# Recognizing a strand edge and its flanking helices on a fatty acid-binding protein

A β-strand edge poses a double chemical problem: its backbone needs hydrogen-bond partners in register, while the surrounding side chains need a complementary surface. On the fatty acid-binding protein from Paraclostridium sp. AKS73, such an edge lay beside partly hydrophobic helices with a charged rim. A 76-residue minibinder was mutated against this site, each mutant being built on and compared with the incumbent, the best design so far. All structures and outcomes were computed, and none was measured.

Target: MSDLKIICDSLADIPENLVKLYDIEVIPLTIIINDTEYKDGKNLTNEEFYKLIKECDEIPKTSQATYAQFEEIFKKYLERGKKILYISGSSKVTGTYQSAMITKNDLQGEIHIFDSLNLSYGCGAQVVTACEMNEEGKSIEEIIKKLEEIRDNILVLFAVDNLDYLKRVEGYQHQRLQ

Starting binder: GRSRPRVHVFIFLEPTDDPDTVYVTFVLWDLEPDGRLRIVHLQLRVPRDIDPAALEAEKRRFERAAMEILEEVRRQ

Modelled complex:
């Protein structure tokens, strides 16, 4: 098995069967809109989220994972002899990326922090691609290079109730995060 | 592992405001060799007791339509 541990946050919206298949460590985050905290995937449907954003001037934010959470998780895998790749939800939305970077700088071991610059399926696809490449035996350098190519070239299209509507509406999630 | 698939299709289920229905979200990821990642998703509200065969048919319809849309996007 690979000596690389892949970690992400819950903003990646990865299907549970893939989380289990690749043994991905997922850091739970919450969504904050108008100073109200929502747990990602539990307290807020996509429809409710969209409605809140339309009615509100504030861009959604997340709770950030703390230094202590990253320290615990990174140390756990470093003590097992693992190299670490953490793929973060967009640094433009969450401070979690910065918390991970600060924690990495205080620890000894091979830790790679990658800013996906995406949320939801755009981030999740990057995580799953990294997992697939790791299973193929690709190096961490090859994986990061591929993720950099993907990160800059994502198009997301979203529809409700009818794919014909989809042809008229471009990458809803991508547009609302710009 | 063996070769990784270029296209992934997933189904997500989420509660609605009505206990007799659920949201079904079909998601397709298409990763091209040059690093272009295209994601299509469609959310439907369906009866909670929807026939599995009907759901599979909707998934197949989504797959075909999503791939057609992505091919059109590539030509532009």
């Amino acid at each position: 098995m690979s000596d690389l541990k892949i970690i992400c946050d819950s903003l990646a919206d990865i299907p549970e069967n893939l989380v289990k298949l690749y043994d991905i460590e997922v850091i739970p985050l919450t969504i904050i809109i108008n100073d109200t905290e929502y747990k990602d995937g539990k307290n807020l449907t996509n429809e409710e989220f969209y409605k809140l954003i339309k009615e509100c001037d504030e861009i959604p934010k997340t709770s950030q994972a703390t230094y202590a959470q990253f320290e615990e998780i990174f140390k756990k895998y470093l003590e097992r002899g693992k190299k670490i790749l953490y793929i973060s939800g967009s640094s433009k939305v969450t401070g979690t990326y910065q918390s991970a970077m600060i924690t990495k700088n205080d620890l000894q071991g091979e830790i790679h922090i990658f800013d996906s610059l995406n949320l939801s399926y755009g981030c999740g696809a990057q995580v799953v691609t990294a997992c697939e490449m790791n299973e193929e035996g690709k190096s961490i350098e090859e994986i990061i290079k591929k993720l950099e190519e993907i990160r800059d070239n994502i198009l997301v299209l979203f529809a409700v109730d009818n794919l014909d509507y989809l042809k008229r509406v471009e990458g809803y999630q991508h547009q609302r995060l710009q | 592992g063996r070769s990784r698939p270029r296209v992934h299709v997933f189904i997500f289920l989420e509660p609605t405001d009505d206990p007799d229905t659920v949201y079904v979200t079909f998601v397709l990821w298409d990763l091209e060799p040059d690093g272009r990642l295209r994601i299509v998703h469609l959310q439907l509200r369906v009866p909670r007791d929807i026939d599995p065969a009907a759901l599979e048919a909707e998934k197949r319809r989504f797959e075909r339509a999503a791939m057609e849309i992505l091919e059109e996007v590539r030509r532009q």

The binder's third strand began paired with the target's backbone from Asn153 to Asp161. Its first two strands faced the helices, and its own helix approached target Leu163 and Leu166.

## 1. W29I/G35N

W29I/G35N was predicted to diminish binding. Binder Trp29, on the second strand, had lain against target Gly124, Ala125 and Val128, while Gly35 only grazed the region around target Ile150. The mutant could not be placed reliably. Isoleucine may have covered that shallow helical surface less well than the broad indole, though the asparagine could also have contributed.

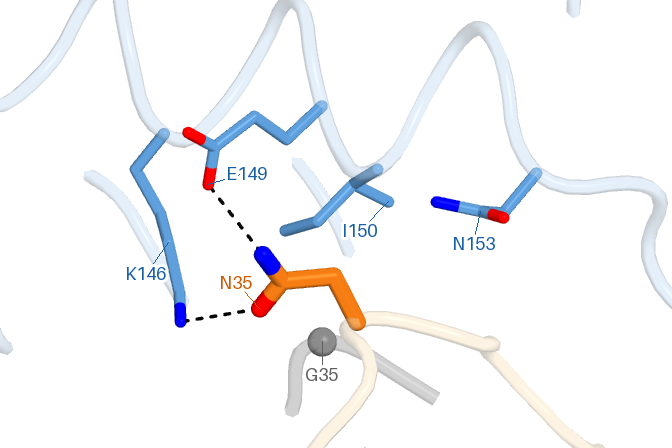
G35N near target Lys146, Glu149, Ile150 and Asn153, with the old side chain gray, the new one orange and target residues blue. In every panel, a dashed line is a polar contact in that particular model; the text goes by what most predictions agree on, which may be fewer bonds.

## 2. R2N/H8V/P15T/L31Y

With R2N/H8V/P15T/L31Y, computed binding went down sharply. The binder's loop residues Arg2 and Pro15 had been marginal, but His8 had hydrogen-bonded to target Glu132 and Leu31 had rested against target Ile150. Valine cannot make that bond, and tyrosine needs more room than leucine. No dependable complex emerged to distinguish these explanations.

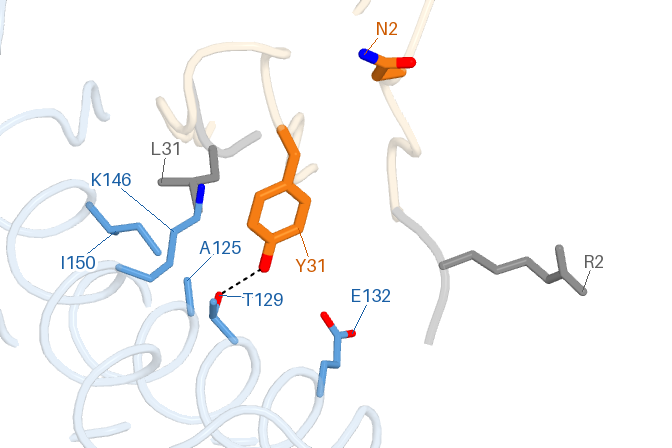
L31Y and R2N with target Ala125, Thr129, Glu132, Lys146 and Ile150.

## 3. R4N/P5T/E32D/L42A

R4N/P5T/E32D/L42A was expected to be a weaker binder. Binder Arg4 had formed a salt bridge with target Glu136, and Leu42, on the pairing strand, had nestled against target Ala159, Asp161, Asn162 and Leu163. Pro5 and Glu32 had made little contact. Losing the charge or the hydrophobic bulk were plausible causes, but the mutant's position was uncertain.

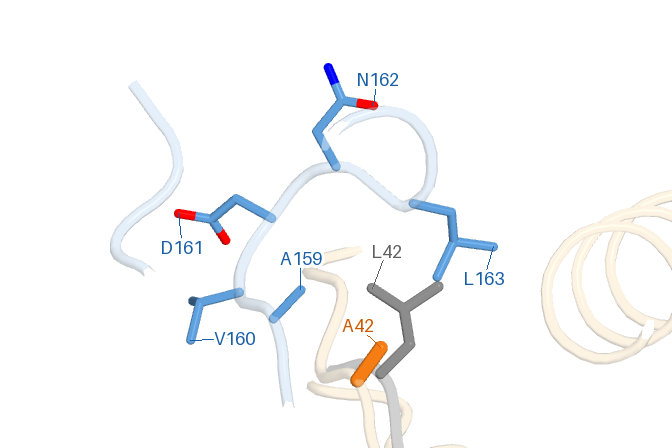
L42A beside target residues Ala159 to Leu163.

## 4. V27I/L31F

V27I/L31F was predicted to be deleterious. On the binder's second strand, Val27 had met target Tyr121 and Leu31 had met target Ile150. Both replacements stayed hydrophobic but grew, suggesting limited room between sheet and helices, although no trustworthy model showed a clash.

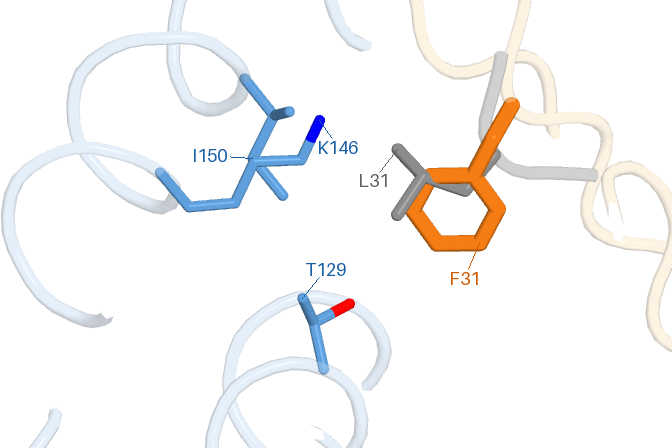
L31F near target Thr129, Lys146 and Ile150.

## 5. G35S/H41E

G35S/H41E was predicted to boost binding greatly, and it became the incumbent. Binder Ser35 made a backbone hydrogen bond to target Asn153, which glycine had only brushed. Glu41 kept the histidine's backbone bonds to target Leu157 and Ala159 and its packing against Tyr121 and Phe158, while adding a hydrogen bond to target Tyr172. A carboxylate is a good acceptor for a tyrosine hydroxyl.

The pairing strand thus seemed better anchored toward both ends, though neither mutation was tested alone. Elsewhere, binder Phe10 moved from target Leu18 to Tyr121, binder Tyr23 lost its bond to target Glu47, and binder Leu31 left target Ile150.

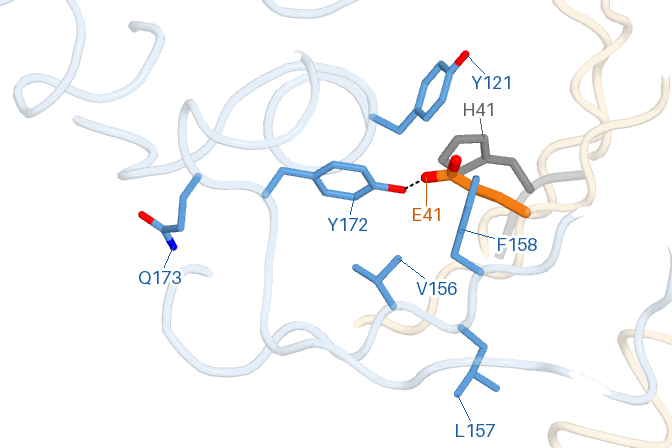
H41E among target Tyr121, Leu157, Phe158 and Tyr172.

## 6. L37F/E41D

Computed binding fell steeply with L37F/E41D. Binder Leu37 had fitted among target Ala125, Ile150 and Ile154, where a rigid ring might be too large. Aspartate kept the charge of Glu41 but, being a methylene shorter, might not reach target Tyr172. Both ideas remained inferences, since no convincing arrangement was found.

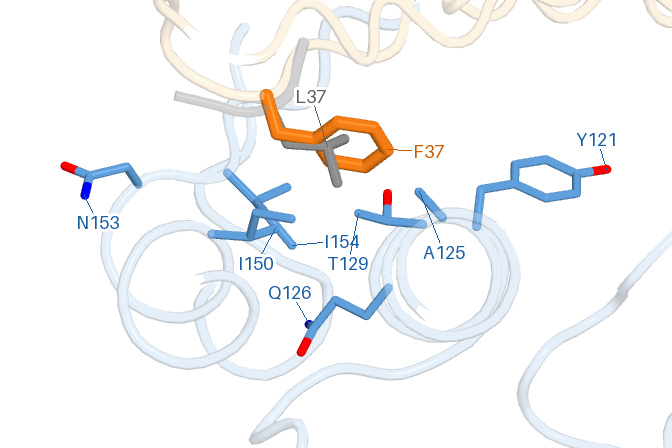
L37F among target Ala125, Thr129, Ile150 and Ile154.

## 7. R36N/A66M

R36N/A66M was expected to be a much weaker binder. In the incumbent, binder Arg36 lay along target Asn153 and Leu155, hydrogen-bonding to the former and forming a salt bridge with target Glu170. Asparagine lacks that reach and charge. Methionine also added bulk to the binder's helix, where Ala66 had skimmed target Leu163. The complex was too uncertain to apportion the loss.

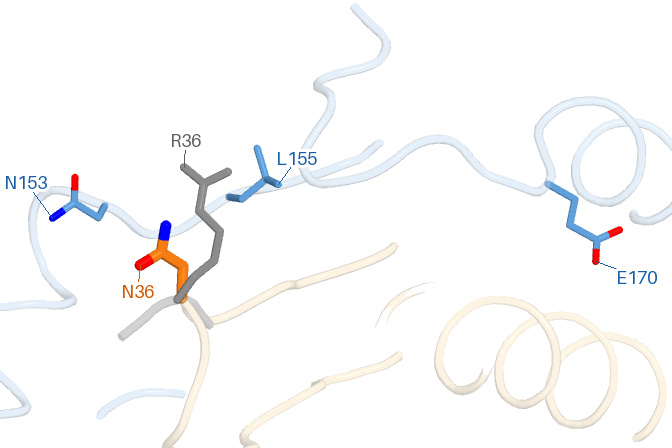
R36N near target Asn153, Leu155 and Glu170.

## 8. L31Y/Q43N

L31Y/Q43N was predicted to be strongly deleterious. Binder Tyr31 exchanged the leucine's packing against target Ala125 and Val128 for hydrogen bonds to target Thr129 and the Ala125 backbone. Asn43 retained the backbone bonds to target Ala159 and Asp161, and binder Ser35 gained a bond to target Lys146.

However, binder His8 and Trp29 lost target Leu18, and binder Phe12 lost target Asp13. The larger ring may have displaced the sheet, with the new hydrogen bonds failing to repay the lost packing.

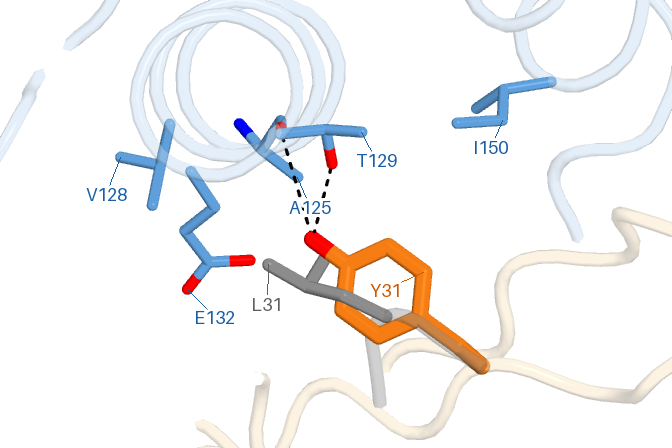
L31Y beside target Ala125, Val128 and Thr129.

## 9. P15K/D17W/I39V/L42I

P15K/D17W/I39V/L42I was predicted to diminish binding severely. The binder's loop residues Pro15 and Asp17 had hardly engaged the target, whereas Ile39 had contacted target Tyr121 and Ile154, and Leu42 the patch around target Leu163. Trimming one and moving the branch point of the other may have spoiled a close fit, but there was no reliable model to inspect.

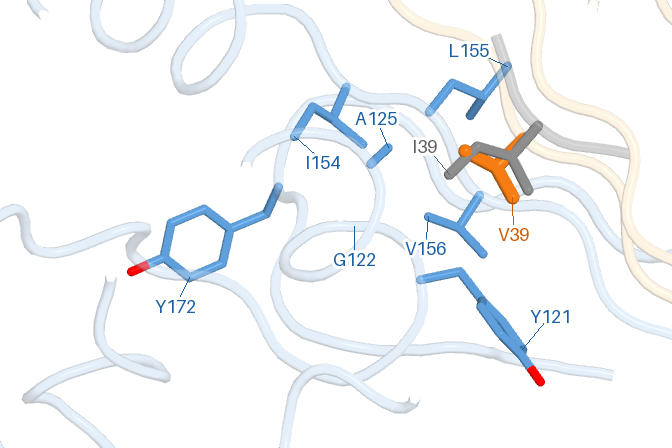
I39V near target Tyr121, Ile154 and Val156.

## 10. R6K/E32D/R36F/L42A

For R6K/E32D/R36F/L42A, computed binding dropped a long way, and the placement was unresolved. Lysine could in principle have preserved binder Arg6's salt bridge with target Glu136, and Glu32 had no steady partner. Likelier culprits were Phe36, unable to pair with target Glu170, and Ala42, too short to fill the space beside target Leu163.

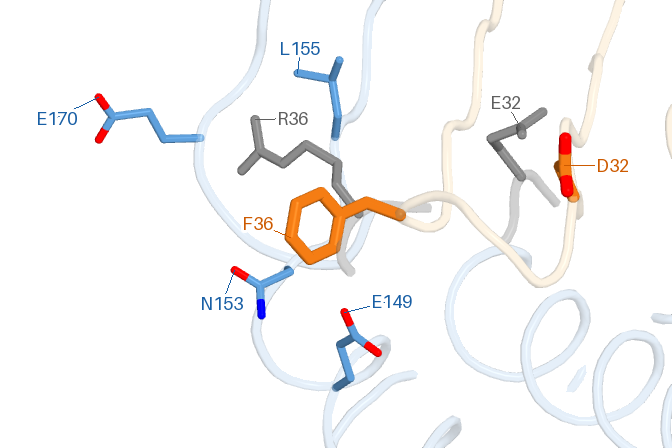
R36F and E32D with target Glu149, Asn153, Leu155 and Glu170.

## 11. V27L/L42G

V27L/L42G was expected to be a far weaker binder. Leucine enlarged the binder side chain facing target Tyr121, while glycine removed the one facing target Leu163. Glycine also favors β-structure poorly, so the pairing strand may have loosened. No clear binding mode remained.

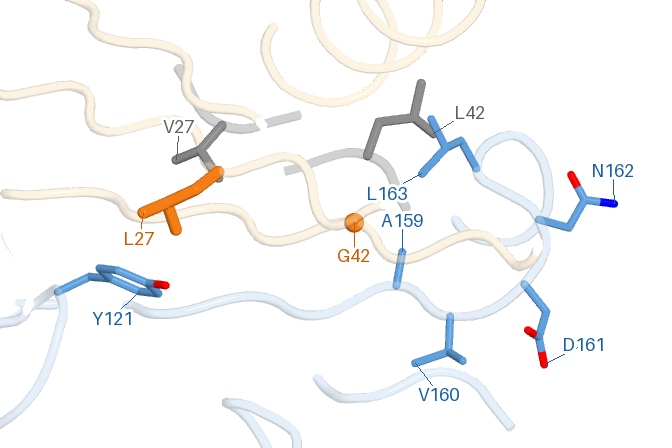
L42G and V27L with target Tyr121 and Ala159 to Leu163.

## 12. P5K/L44R

P5K/L44R was predicted to be neutral, so the incumbent stayed. Binder Lys5 grazed target Glu132 as proline had, and Arg44 lay against target Asp161 as leucine had. Neither new charge formed a salt bridge, and binder Trp29 lost touch with target Leu18. These peripheral positions appeared tolerant.

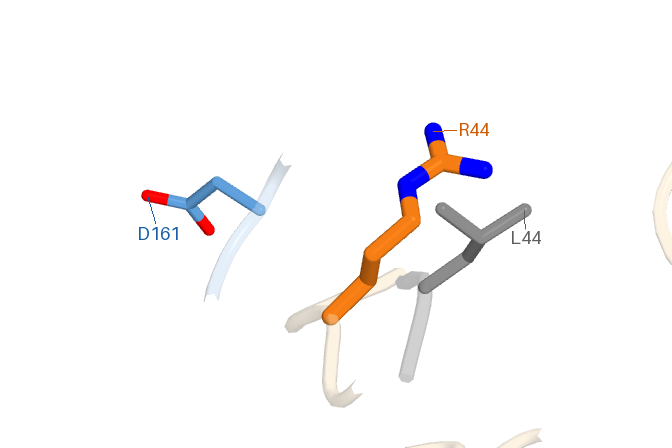
L44R beside target Asp161.

## 13. F10L/V27I/L31Q/I69T

F10L/V27I/L31Q/I69T was predicted to be highly deleterious. Binder Phe10 had covered target Pro15 and Tyr121, with Val27 also meeting Tyr121. Binder Leu31 had contacted target Ala125 and Val128, and Ile69, in the binder's helix, target Leu163 and Leu166. Shrinking the ring and making the last two polar probably eroded several hydrophobic patches at once, though the mutant could not be located with confidence.

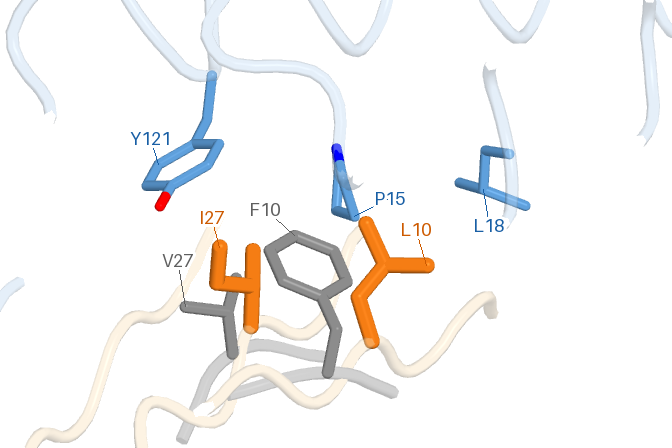
F10L and V27I near target Pro15, Leu18 and Tyr121.

## 14. R36K/L42N

Computed binding went down heavily with R36K/L42N. Lysine kept binder Arg36's charge but lacked the guanidinium suited to engaging target Asn153 and Glu170. Asparagine roughly kept Leu42's shape but offered an amide to target Leu163. The modelled complex was unreliable, leaving only the suggestion that charge or shape alone was insufficient.

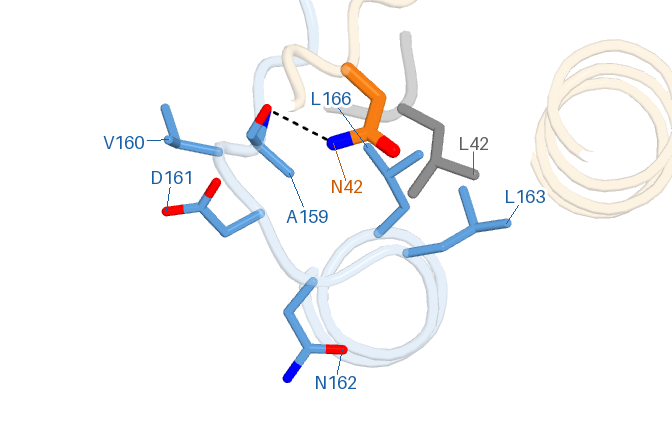
L42N near target Ala159, Asp161, Leu163 and Leu166.

## 15. D17E/R38Y

D17E/R38Y was expected to be a stronger binder, and both mutations were carried forward. Binder Glu17, like the aspartate, had no steady partner. Tyr38, on the pairing strand, lay against target Leu155 as arginine had, perhaps giving it a better hydrophobic cover.

Binder Leu31 regained target Ile150, Ser35 bonded to target Lys146, and Arg4 replaced Arg6 opposite target Glu136, while binder His8 and Trp29 lost target Leu18. The gain could not be assigned to a single change.

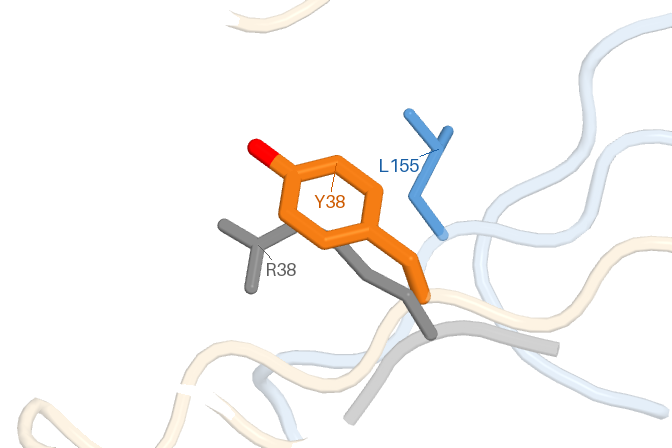
R38Y against target Leu155.

## 16. F12W/D18M/L44K/F62L

F12W/D18M/L44K/F62L was predicted to be beneficial and took over as the incumbent. Binder Trp12 kept the phenylalanine's contact with target Tyr121 but not with Asp13. Met18, in a loop, made no steady contact, Lys44 drew back from target Asp161, and Leu62, in the helix, gave up a faint contact with target Leu163.

Binder Phe10 returned from target Tyr121 to Leu18, Tyr23 reached target Val160, and Trp29 reached target Pro15. Binder Arg4 lost its salt bridge, and Glu41 its contact with target Phe158. The mutated residues' own contacts did not explain the gain, which may have reflected a resettling of the sheet.

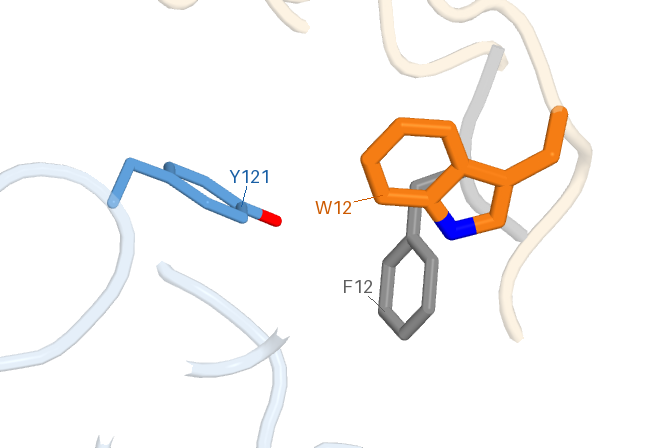
F12W beside target Tyr121, with the old binder laid onto the new pose.

## 17. R4V/S35W

R4V/S35W was predicted to diminish binding greatly. Binder position 4 had no steady contact before or after. Ser35, however, had hydrogen-bonded to target Lys146, Glu149 and the backbone-paired Asn153, and sat snugly against Ile150. Trp35 only brushed Glu149 and Asn153, and neighboring binder Arg36 lost a bond to target Asn153. The indole was probably too bulky for this polar niche.

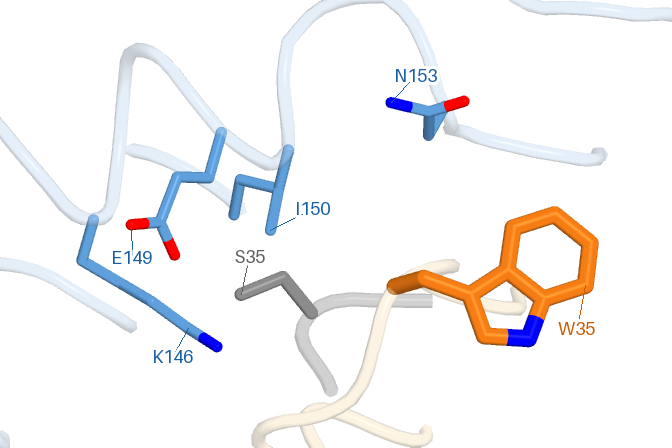
S35W near target Lys146, Glu149, Ile150 and Asn153.

## What this target wants from a binder

The best design was mutant 16, predicted to bind far more strongly than the start, with a confidently modelled interface. It carried F12W/D17E/D18M/G35S/R38Y/H41E/L44K/F62L.

Final binder: GRSRPRVHVFIWLEPTEMPDTVYVTFVLWDLEPDSRLYIVELQKRVPRDIDPAALEAEKRRLERAAMEILEEVRRQ

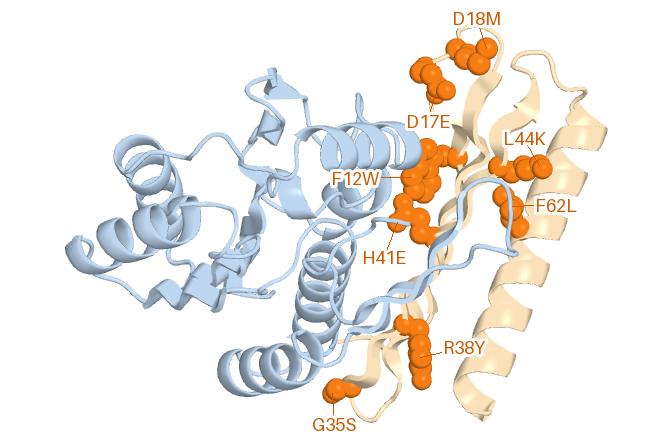
The final complex, with the target pale blue, the binder pale orange and the side chains that differ from the start as orange spheres.

The predictions favored an intact pairing strand, with binder residues 37, 39, 41 and 43 bonded to the target backbone from Asn153 to Asp161. Its polar anchors were small Ser35 beside target Lys146 and Glu149, Arg36 reaching target Asn153 and Glu170, and Glu41 meeting target Tyr172 and, in the final model, Arg176. Between and beside them, binder Leu37, Ile39, Tyr38 and Leu42 supplied hydrophobic surface for target Ile150, Ile154, Leu155 and Leu163.

Across the rest of the sheet, the favored design set aromatic Phe10, Trp12 and Trp29 over target Pro15, Leu18, Tyr121 and Val128, with compact aliphatic side chains at binder positions 27 and 31. Binder His8 bonded to target Glu132, and Ile69 covered target Leu157 and Leu166.

The predictions disfavored mutants that enlarged binder residues 27, 31 or 37, put bulk at 35, shortened Glu41, or replaced Arg36 or Leu42, even conservatively. Binder positions 5, 17, 18 and 44 appeared more forgiving. Because every mutant combined several changes, these preferences remained inferences, best supported at positions 31, 36 and 42, where different replacements repeatedly accompanied weaker computed binding.